Antibody Fv substitutions against a bacterial cyclophilin-like domain

The target is a bacterial cyclophilin-like domain-containing protein: MNKLIITFMICFFSIVSYAKDNQTMTDVQIKLIMNDKIVTATLVDNETTRDFIKLLPLNLTLEDYANTEKISNLPKKLSTKGVPAGYTPSKGDIAYYAPWGNLAIFHKNFSYSRGLVILAKLDSDIELFEVQGSINVKIELIK

The starting Fv, numbered sequentially along each chain: VH: QVQLQESGPGLVKPSETLSLTCAVSGHSIESDDVFGWIRQPPGRGLEWIGSIAVDGSTLTNPSLKSRATISVDTSKNQFSLKLNSVTAADTAVYYCARNLEGYEVPEYWGQGTLVTVSS VL: DIQLTQSPSFLSASVGDRVTIICRASQGITHNLAWYQQKPGKAPKLLIYAADELHSGVPSRFSGSGSGTEFTLTISSLQPEDFATYYCQQWNNLHITFGQGTKVEIK

The two are predicted to dock like this:
């Protein structure tokens, strides 16, 4: 980005104002409380994530699915307005699967999935979600 | 309006496989659709068998997981249930259903088909 | 699995009565509860989802409430067409379970 031209200053004001309004959620974190462990994740700002945080706090029982993820249904459908049709999840992603209305926490990479929307990325401790069996979790917004 | 219709044999012998198909009409199967199978023994309550998303991912009742297979065929606008090694306890009315969008909640139901397991 | 227990299993009521049916879950399910009506020989009909959301086309005399472990279906003024069996359903941990049903009969 080059800052040296007067015409650039006028466009810069417009671009900065627009971008700032779009990125108000970029550093928001959630915590996942599992027994005596607390893990944080960083939200990805999109329409679906904005709906997701309105549900917090949540108590969920996460179940094993496909040996790649932990999943639980959410109590309300989330909006997918303006999000991509799907994506390829990476290890540590927290996502929403629109067809079932479930939360998914990936502890392995998975293939492209239509209907999958990124919500957050685990900041650490992904291996805690690799343990077989149900996990009770409380999810809270970090204020 | 979407319509669902179960089809398959009404009588199945013990130890054999129960096989049902649900035809979807009035609606082409779309990528966001989720379908399910539910059964009800005569005079008794409802038991969920399982659900399938169009991408082929499934959820199955743990008590039936070793015996039940659900599949979807978008080219035929159908989905199906196979239940292996049936006994008299599998005698029930079998319903196919389409879920409410974004919920694991059967919304539209077929009329149901009685399957009797008997010698 | 999450067990759902309905109370009562059977009730007798008159047209115009206020009817209340309770569904209790064996563990917390947040708002992941639906209610169905089933008449003899018919498939279940969805009434309420997400504990309190009225499904399209369902009369406003039906309402749902509750969260966590206890949920209520209310029919504010029972009509002749409301004599049926009612089921609750949960989907909290991906494994759908139903309550045992509540049969509502004419007094």
């Amino acid at each position: 980005m080059n800052k040296l031209i007067i015409t650039f200053m006028i466009c810069f004001f417009s671009i900065v104002s627009y971008a700032k309004d779009n990125q108000t959620m970029t550093d928001v974190q959630i915590k996942l409380i599992m027994n005596d462990k607390i893990v944080t994740a960083t939200l990805v700002d999109n329409e679906t994530t904005r709906d997701f945080i309105k549900l917090l706090p949540l108590n969920l029982t996460l179940e094993d699915y496909a040996n790649t993820e932990k999943i639980s249904n959410l109590p309300k459908k989330l909006s997918t307005k303006g999000v991509p049709a799907g994506y390829t999840p990476s290890k540590g992603d927290i996502a929403y699967y629109a067809p079932w209305g479930n939360l998914a926490i990936f502890h392995k990479n998975f293939s492209y999935s239509r209907g999958l929307v990124i919500l957050a990325k685990l900041d650490s401790d992904i291996e805690l979600f690799e343990v077989q069996g149900s996990i009770n979790v409380k999810i809270e917004l970090i204020k | 309006q979407v319509q669902l219709q179960e089809s398959g044999p009404g009588l199945v012998k013990p130890s054999e496989t129960l096989s049902l198909t649900c035809a979807v009409s009035g609606h082409s199967i779309e990528s966001d659709d989720v379908f399910g199978w539910i059964r009800q023994p005569p005079g008794r309550g409802l038991e969920w068998i399982g659900s399938i998303a169009v991408d082929g991912s499934t959820l199955t009742n743990p008590s039936l997981k070793s015996r039940a297979t659900i599949s979807v065929d978008t080219s035929k606008n159908q989905f199906s249930l196979k239940l292996n090694s049936v006994t008299a306890a599998d005698t029930a009315v079998y319903y196919c259903a389409r879920n409410l969008e974004g919920y694991e909640v059967p919304e539209y139901w077929g009329q149901g088909t009685l399957v009797t397991v008997s010698s | 699995d999450i067990q759902l227990t309905q109370s009562p299993s059977f009730l007798s009521a008159s047209v115009g009565d206020r009817v209340t049916i309770i569904c209790r879950a064996s563990q917390g399910i947040t708002h992941n509860l639906a209610w169905y009506q089933q008449k003899p020989g018919k498939a279940p009909k969805l009434l309420i989802y997400a504990a309190d959301e009225l499904h399209s086309g369902v009369p406003s005399r039906f309402s749902g409430s509750g969260s966590g472990t206890e949920f209520t279906l209310t029919i504010s003024s029972l009509q002749p067409e409301d004599f049926a069996t009612y089921y609750c359903q949960q989907w909290n941990n991906l494994h759908i379970t139903f309550g045992q049903g509540t049969k509502v009969e004419i007094k």

All structures and binding outcomes here are computed predictions, not measurements.

The first trial is heavy-chain Ser31→Arg, in CDR-H1, where the serine rests against target Arg114. It scores far below the starting sequence and has no reliable bound structure. Repulsion between two arginines is a plausible cause.

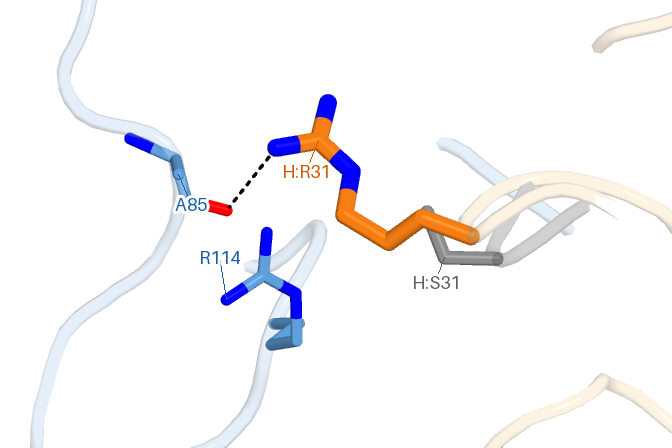
Heavy-chain Ser31→Arg beside target Ala85 and Arg114, with the old side chain gray, the new one orange and target residues blue. Dashes in these pictures mark polar contacts in a single prediction; the description keeps to bonds found in a majority of the models.

Next comes heavy-chain Val34→Met + light-chain Asn93→His. The valine sits against target Pro99 and Trp100, and the asparagine hydrogen-bonds to target Glu63. The pair is predicted to weaken binding greatly. The complex is uncertain, and either larger side chain might crowd its site.

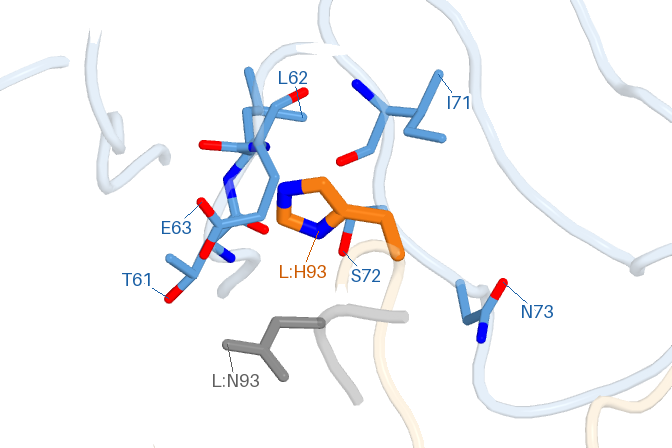
Light-chain Asn93→His, overlaid on the parent pose, near target Glu63 and Asn73.

In heavy-chain Glu101→Pro + light-chain Asn93→Ser, the CDR-H3 glutamate only grazes target Lys77, while the CDR-L3 asparagine bonds to target Glu63. This trial scores above the starting sequence and becomes the parent sequence. The proline likewise grazes Lys77, the serine only brushes target Glu63 and Asn73, and light-chain Asn92 loses its backbone bond to target Ser72. These contacts do not explain the gain, though proline may stiffen its loop.

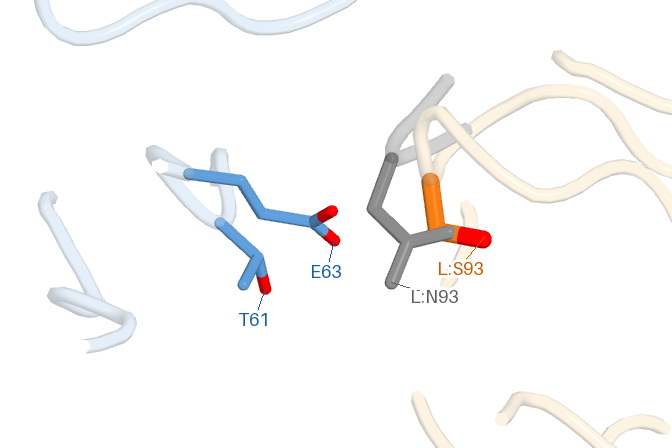
Light-chain Asn93→Ser with target Thr61 and Glu63.

Heavy-chain Asp32→Glu + heavy-chain Tyr103→Ser replaces an aspartate just within reach of target Pro99 and a tyrosine that lies along target Lys76 and Lys77, bonding to the latter's backbone. It scores far below the parent sequence. No dependable structure emerges, but losing the ring's contact with the lysines probably contributes.

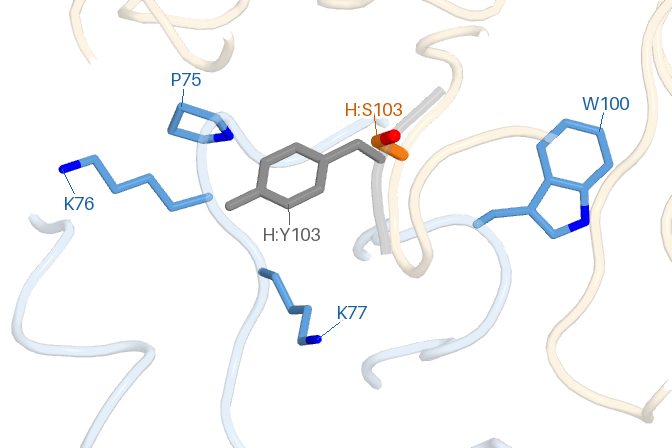
Heavy-chain Tyr103→Ser, overlaid on the parent pose, near target Lys76 and Lys77.

Heavy-chain Val34→Gly + heavy-chain Ala53→Asp alters two residues touching target Trp100, the valine also meeting target Pro99. Predicted binding weakens sharply, and the Fv's placement is unclear. Removing a nonpolar side chain and adding a charge likely suit this hydrophobic patch poorly.

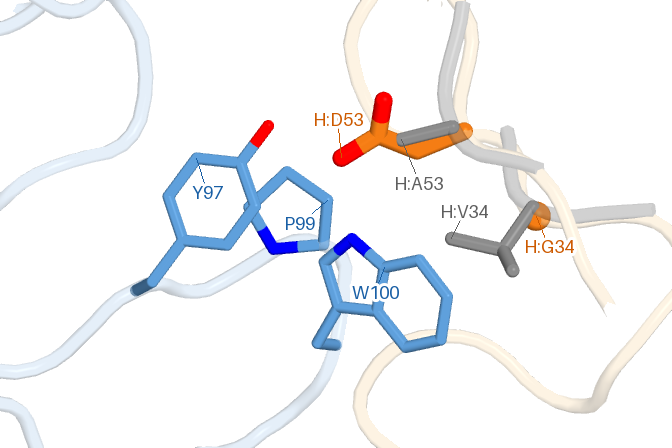
Heavy-chain Val34→Gly + Ala53→Asp, overlaid on the parent pose, with target Tyr97, Pro99 and Trp100.

The next trial is heavy-chain Asp55→Thr + heavy-chain Tyr103→Ser. The CDR-H2 aspartate hydrogen-bonds to target Tyr97, and the tyrosine covers target Lys76 and Lys77. The variant scores far below the parent sequence, with no trustworthy complex. Disturbing two separate anchors at once may be too costly.

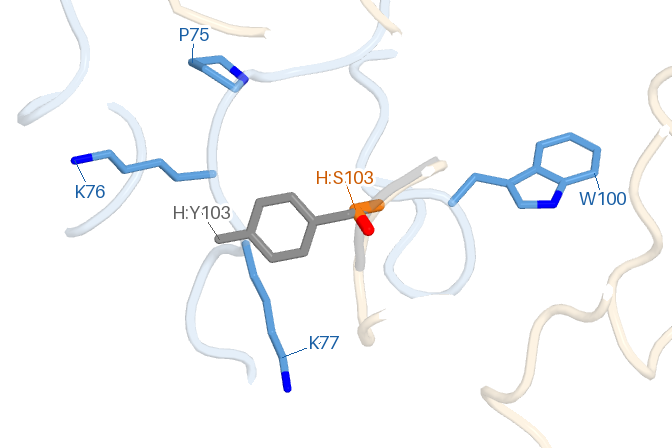
Heavy-chain Tyr103→Ser with target Pro75, Lys76, Lys77 and Trp100.

Heavy-chain Leu59→Arg changes a CDR-H2 leucine nestled against target Tyr65 and Trp100. This substitution is predicted to strengthen binding and joins the parent sequence. The arginine stays against Trp100 and hydrogen-bonds to target Asn73 and Asn102. Target Trp100 also gains bonds from heavy-chain Ser51 and Glu104 and contact with heavy-chain Ser57. Arginine seems to fit because its long side chain can cover the ring while its tip reaches the amides.

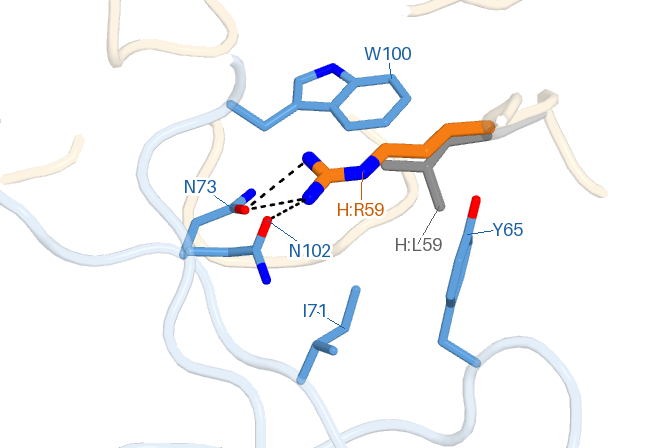
Heavy-chain Leu59→Arg among target Tyr65, Asn73, Trp100 and Asn102.

In heavy-chain Glu104→Asn + light-chain Asn32→Phe, the glutamate touches and bonds to target Trp100. The light-chain asparagine bonds to the backbone of target Asn73 and Leu74 and meets target Pro75. The pair scores below the parent sequence. Heavy-chain Asn104 bonds to target Asn73 instead of Trp100, the phenylalanine offers only packing, and heavy-chain Thr58 loses its backbone bond to target Tyr65. The new contacts apparently fail to repay the lost hydrogen bonds.

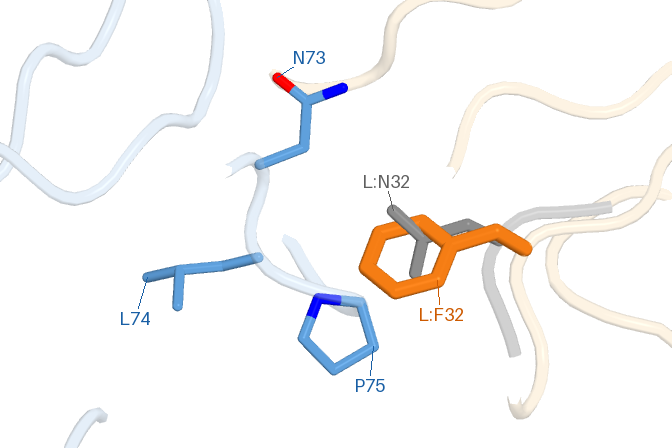
Light-chain Asn32→Phe with target Asn73, Leu74 and Pro75.

Light-chain His31→Ile + light-chain Glu53→Asp involves a CDR-L1 histidine that skims target Pro75 and a CDR-L2 glutamate salt-bridged to target Lys76. It scores above the parent sequence, and both substitutions carry forward. The isoleucine settles against Pro75 and Lys76 and the aspartate keeps the salt bridge, although light-chain Asn32 loses its bond to the target Asn73 backbone. Added nonpolar contact is a likely reason, but neither substitution is tested alone.

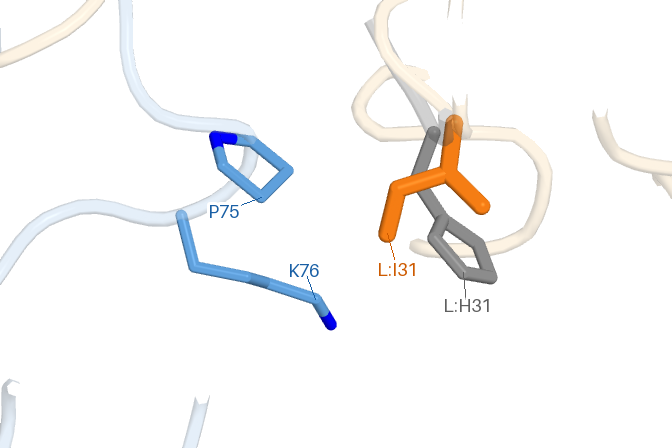
Light-chain His31→Ile beside target Pro75 and Lys76.

Heavy-chain Ser51→Tyr + heavy-chain Ser57→Leu replaces two serines at target Trp100, the first hydrogen-bonded to it and the second resting on it. The trial is predicted to weaken binding greatly. The tyrosine hardly reaches Trp100 and the leucine lies against target Tyr97. Bonds from heavy-chain Gly102 to target Pro99 and from heavy-chain Glu104 to target Trp100 also disappear, suggesting that bulk displaces this target loop.

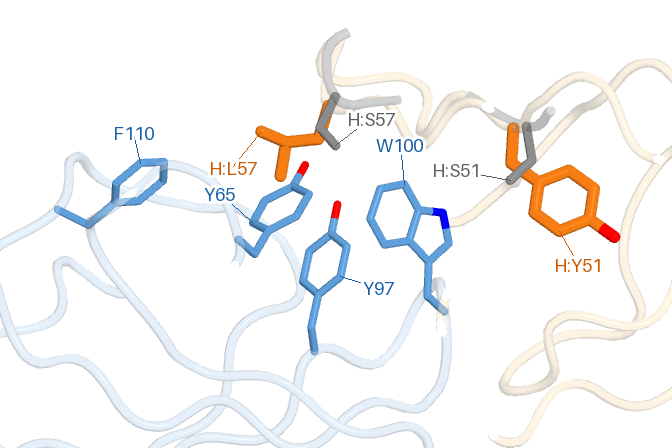
Heavy-chain Ser51→Tyr + Ser57→Leu with target Tyr65, Tyr97 and Trp100.

Heavy-chain Tyr103→Ser + heavy-chain Glu104→Gln changes the tyrosine on target Lys76 and Lys77 and the glutamate bonded to target Trp100. The result scores below the parent sequence. The serine leaves the lysines, and the glutamine still touches Trp100 but bonds to target Asn73. Either change could account for the drop, which is milder than in the earlier trials with this serine.

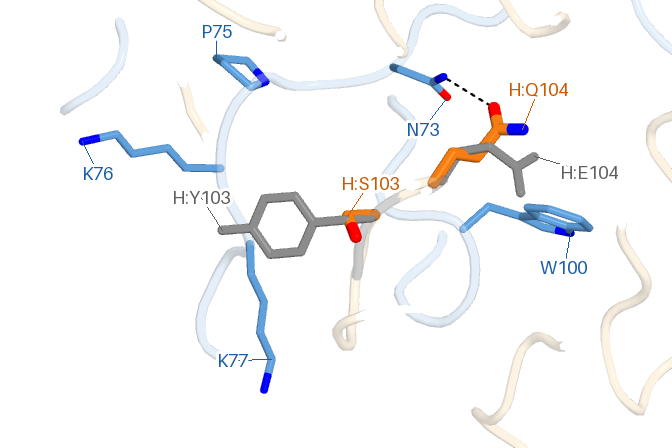
Heavy-chain Tyr103→Ser + Glu104→Gln with target Asn73, Lys76, Lys77 and Trp100.

Heavy-chain Ile52→Met alters a residue in marginal contact with target Trp100. It scores about level with the parent sequence, which is retained. The methionine is equally peripheral, perhaps explaining the tie. Light-chain Asn32 regains its bond to the target Asn73 backbone, while heavy-chain Ser31 stops packing against target Arg114.

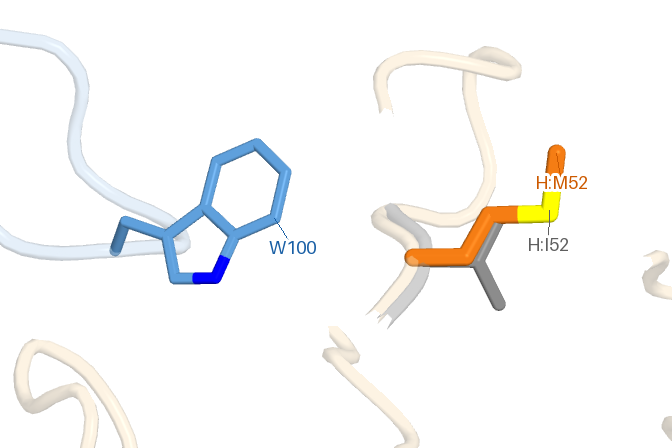
Heavy-chain Ile52→Met near target Trp100.

In heavy-chain Arg59→Asn + heavy-chain Asn99→Arg, the original arginine bonds to target Asn73 and Asn102 and leans on target Trp100, which the original asparagine only brushes. Predicted binding weakens severely, leaving no well-defined complex. An asparagine may be too short to keep the bonds, and the new arginine may crowd the tryptophan.

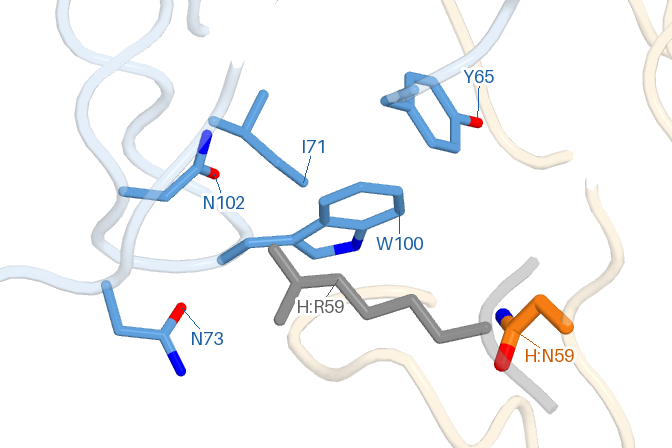
Heavy-chain Arg59→Asn with target Asn73, Trp100 and Asn102.

Heavy-chain Glu104→His + light-chain Ser93→Thr replaces the glutamate bonded to target Trp100 and a serine lightly touching target Glu63 and Asn73. It scores below the parent sequence. The histidine bonds to Asn73 and the Trp100 backbone, the threonine's backbone bonds to Asn73, and heavy-chain Gly102 loses its backbone bond with target Pro99. The original arrangement around the tryptophan may matter more than extra hydrogen bonds.

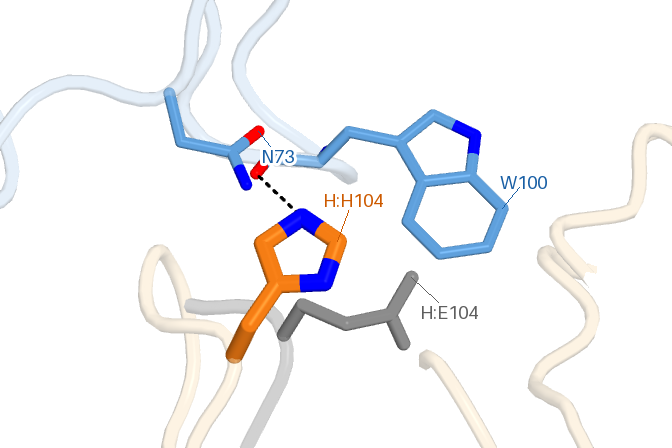
Heavy-chain Glu104→His with target Asn73 and Trp100.

Heavy-chain Val34→Pro + heavy-chain Arg59→Leu changes the valine on target Pro99 and Trp100 and the arginine bonded to target Asn73 and Asn102. This trial scores far below the parent sequence. The proline keeps only Pro99, and the leucine returns to target Tyr65 and Trp100 without hydrogen bonds. Heavy-chain Ser51 and Gly102 lose their bonds too, so the fit around target Trp100 probably loosens.

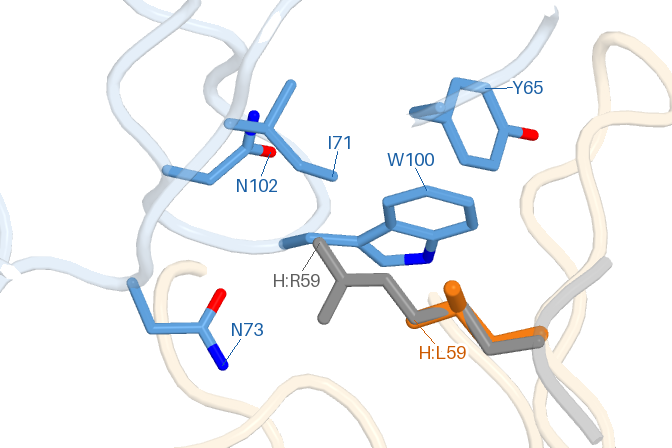
Heavy-chain Arg59→Leu among target Tyr65, Asn73, Trp100 and Asn102.

The best design carries heavy-chain Leu59→Arg + Glu101→Pro and light-chain His31→Ile + Glu53→Asp + Asn93→Ser. It scores far above the starting Fv, with a confidently predicted interface.

Its sequence: VH: QVQLQESGPGLVKPSETLSLTCAVSGHSIESDDVFGWIRQPPGRGLEWIGSIAVDGSTRTNPSLKSRATISVDTSKNQFSLKLNSVTAADTAVYYCARNLPGYEVPEYWGQGTLVTVSS VL: DIQLTQSPSFLSASVGDRVTIICRASQGITINLAWYQQKPGKAPKLLIYAADDLHSGVPSRFSGSGSGTEFTLTISSLQPEDFATYYCQQWNSLHITFGQGTKVEIK

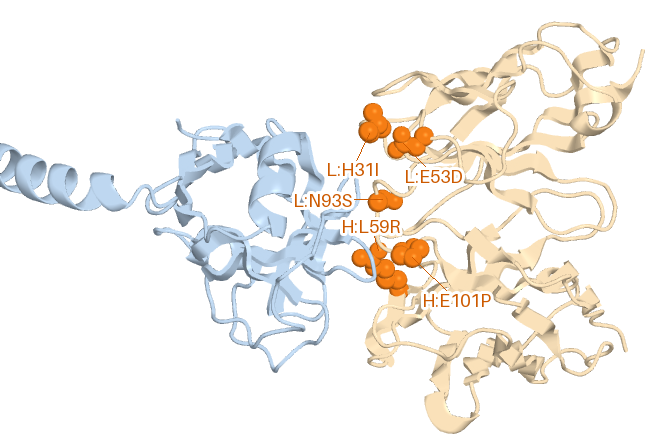
The final complex, with the target pale blue, the Fv pale orange and substituted side chains as orange spheres.

The predictions favor a close fit around target Pro99 and Trp100, made by compact heavy-chain Val34, Ser51, Ala53 and Ser57, the backbone of heavy-chain Gly102, and a hydrogen bond from heavy-chain Glu104. Heavy-chain Arg59, long enough to reach target Asn73 and Asn102, is the only gain traced to a single substitution. Along target Pro75 to Lys77, they favor aromatic heavy-chain Tyr103, nonpolar light-chain Ile31, polar light-chain Asn32 and acidic light-chain Asp53, while heavy-chain Asp55 holds target Tyr97.

They disfavor arginine facing target Arg114. On the less direct evidence of paired substitutions, they also disfavor adding bulk or charge at the compact positions around target Trp100, and replacing heavy-chain Val34, Arg59, Tyr103 or Glu104.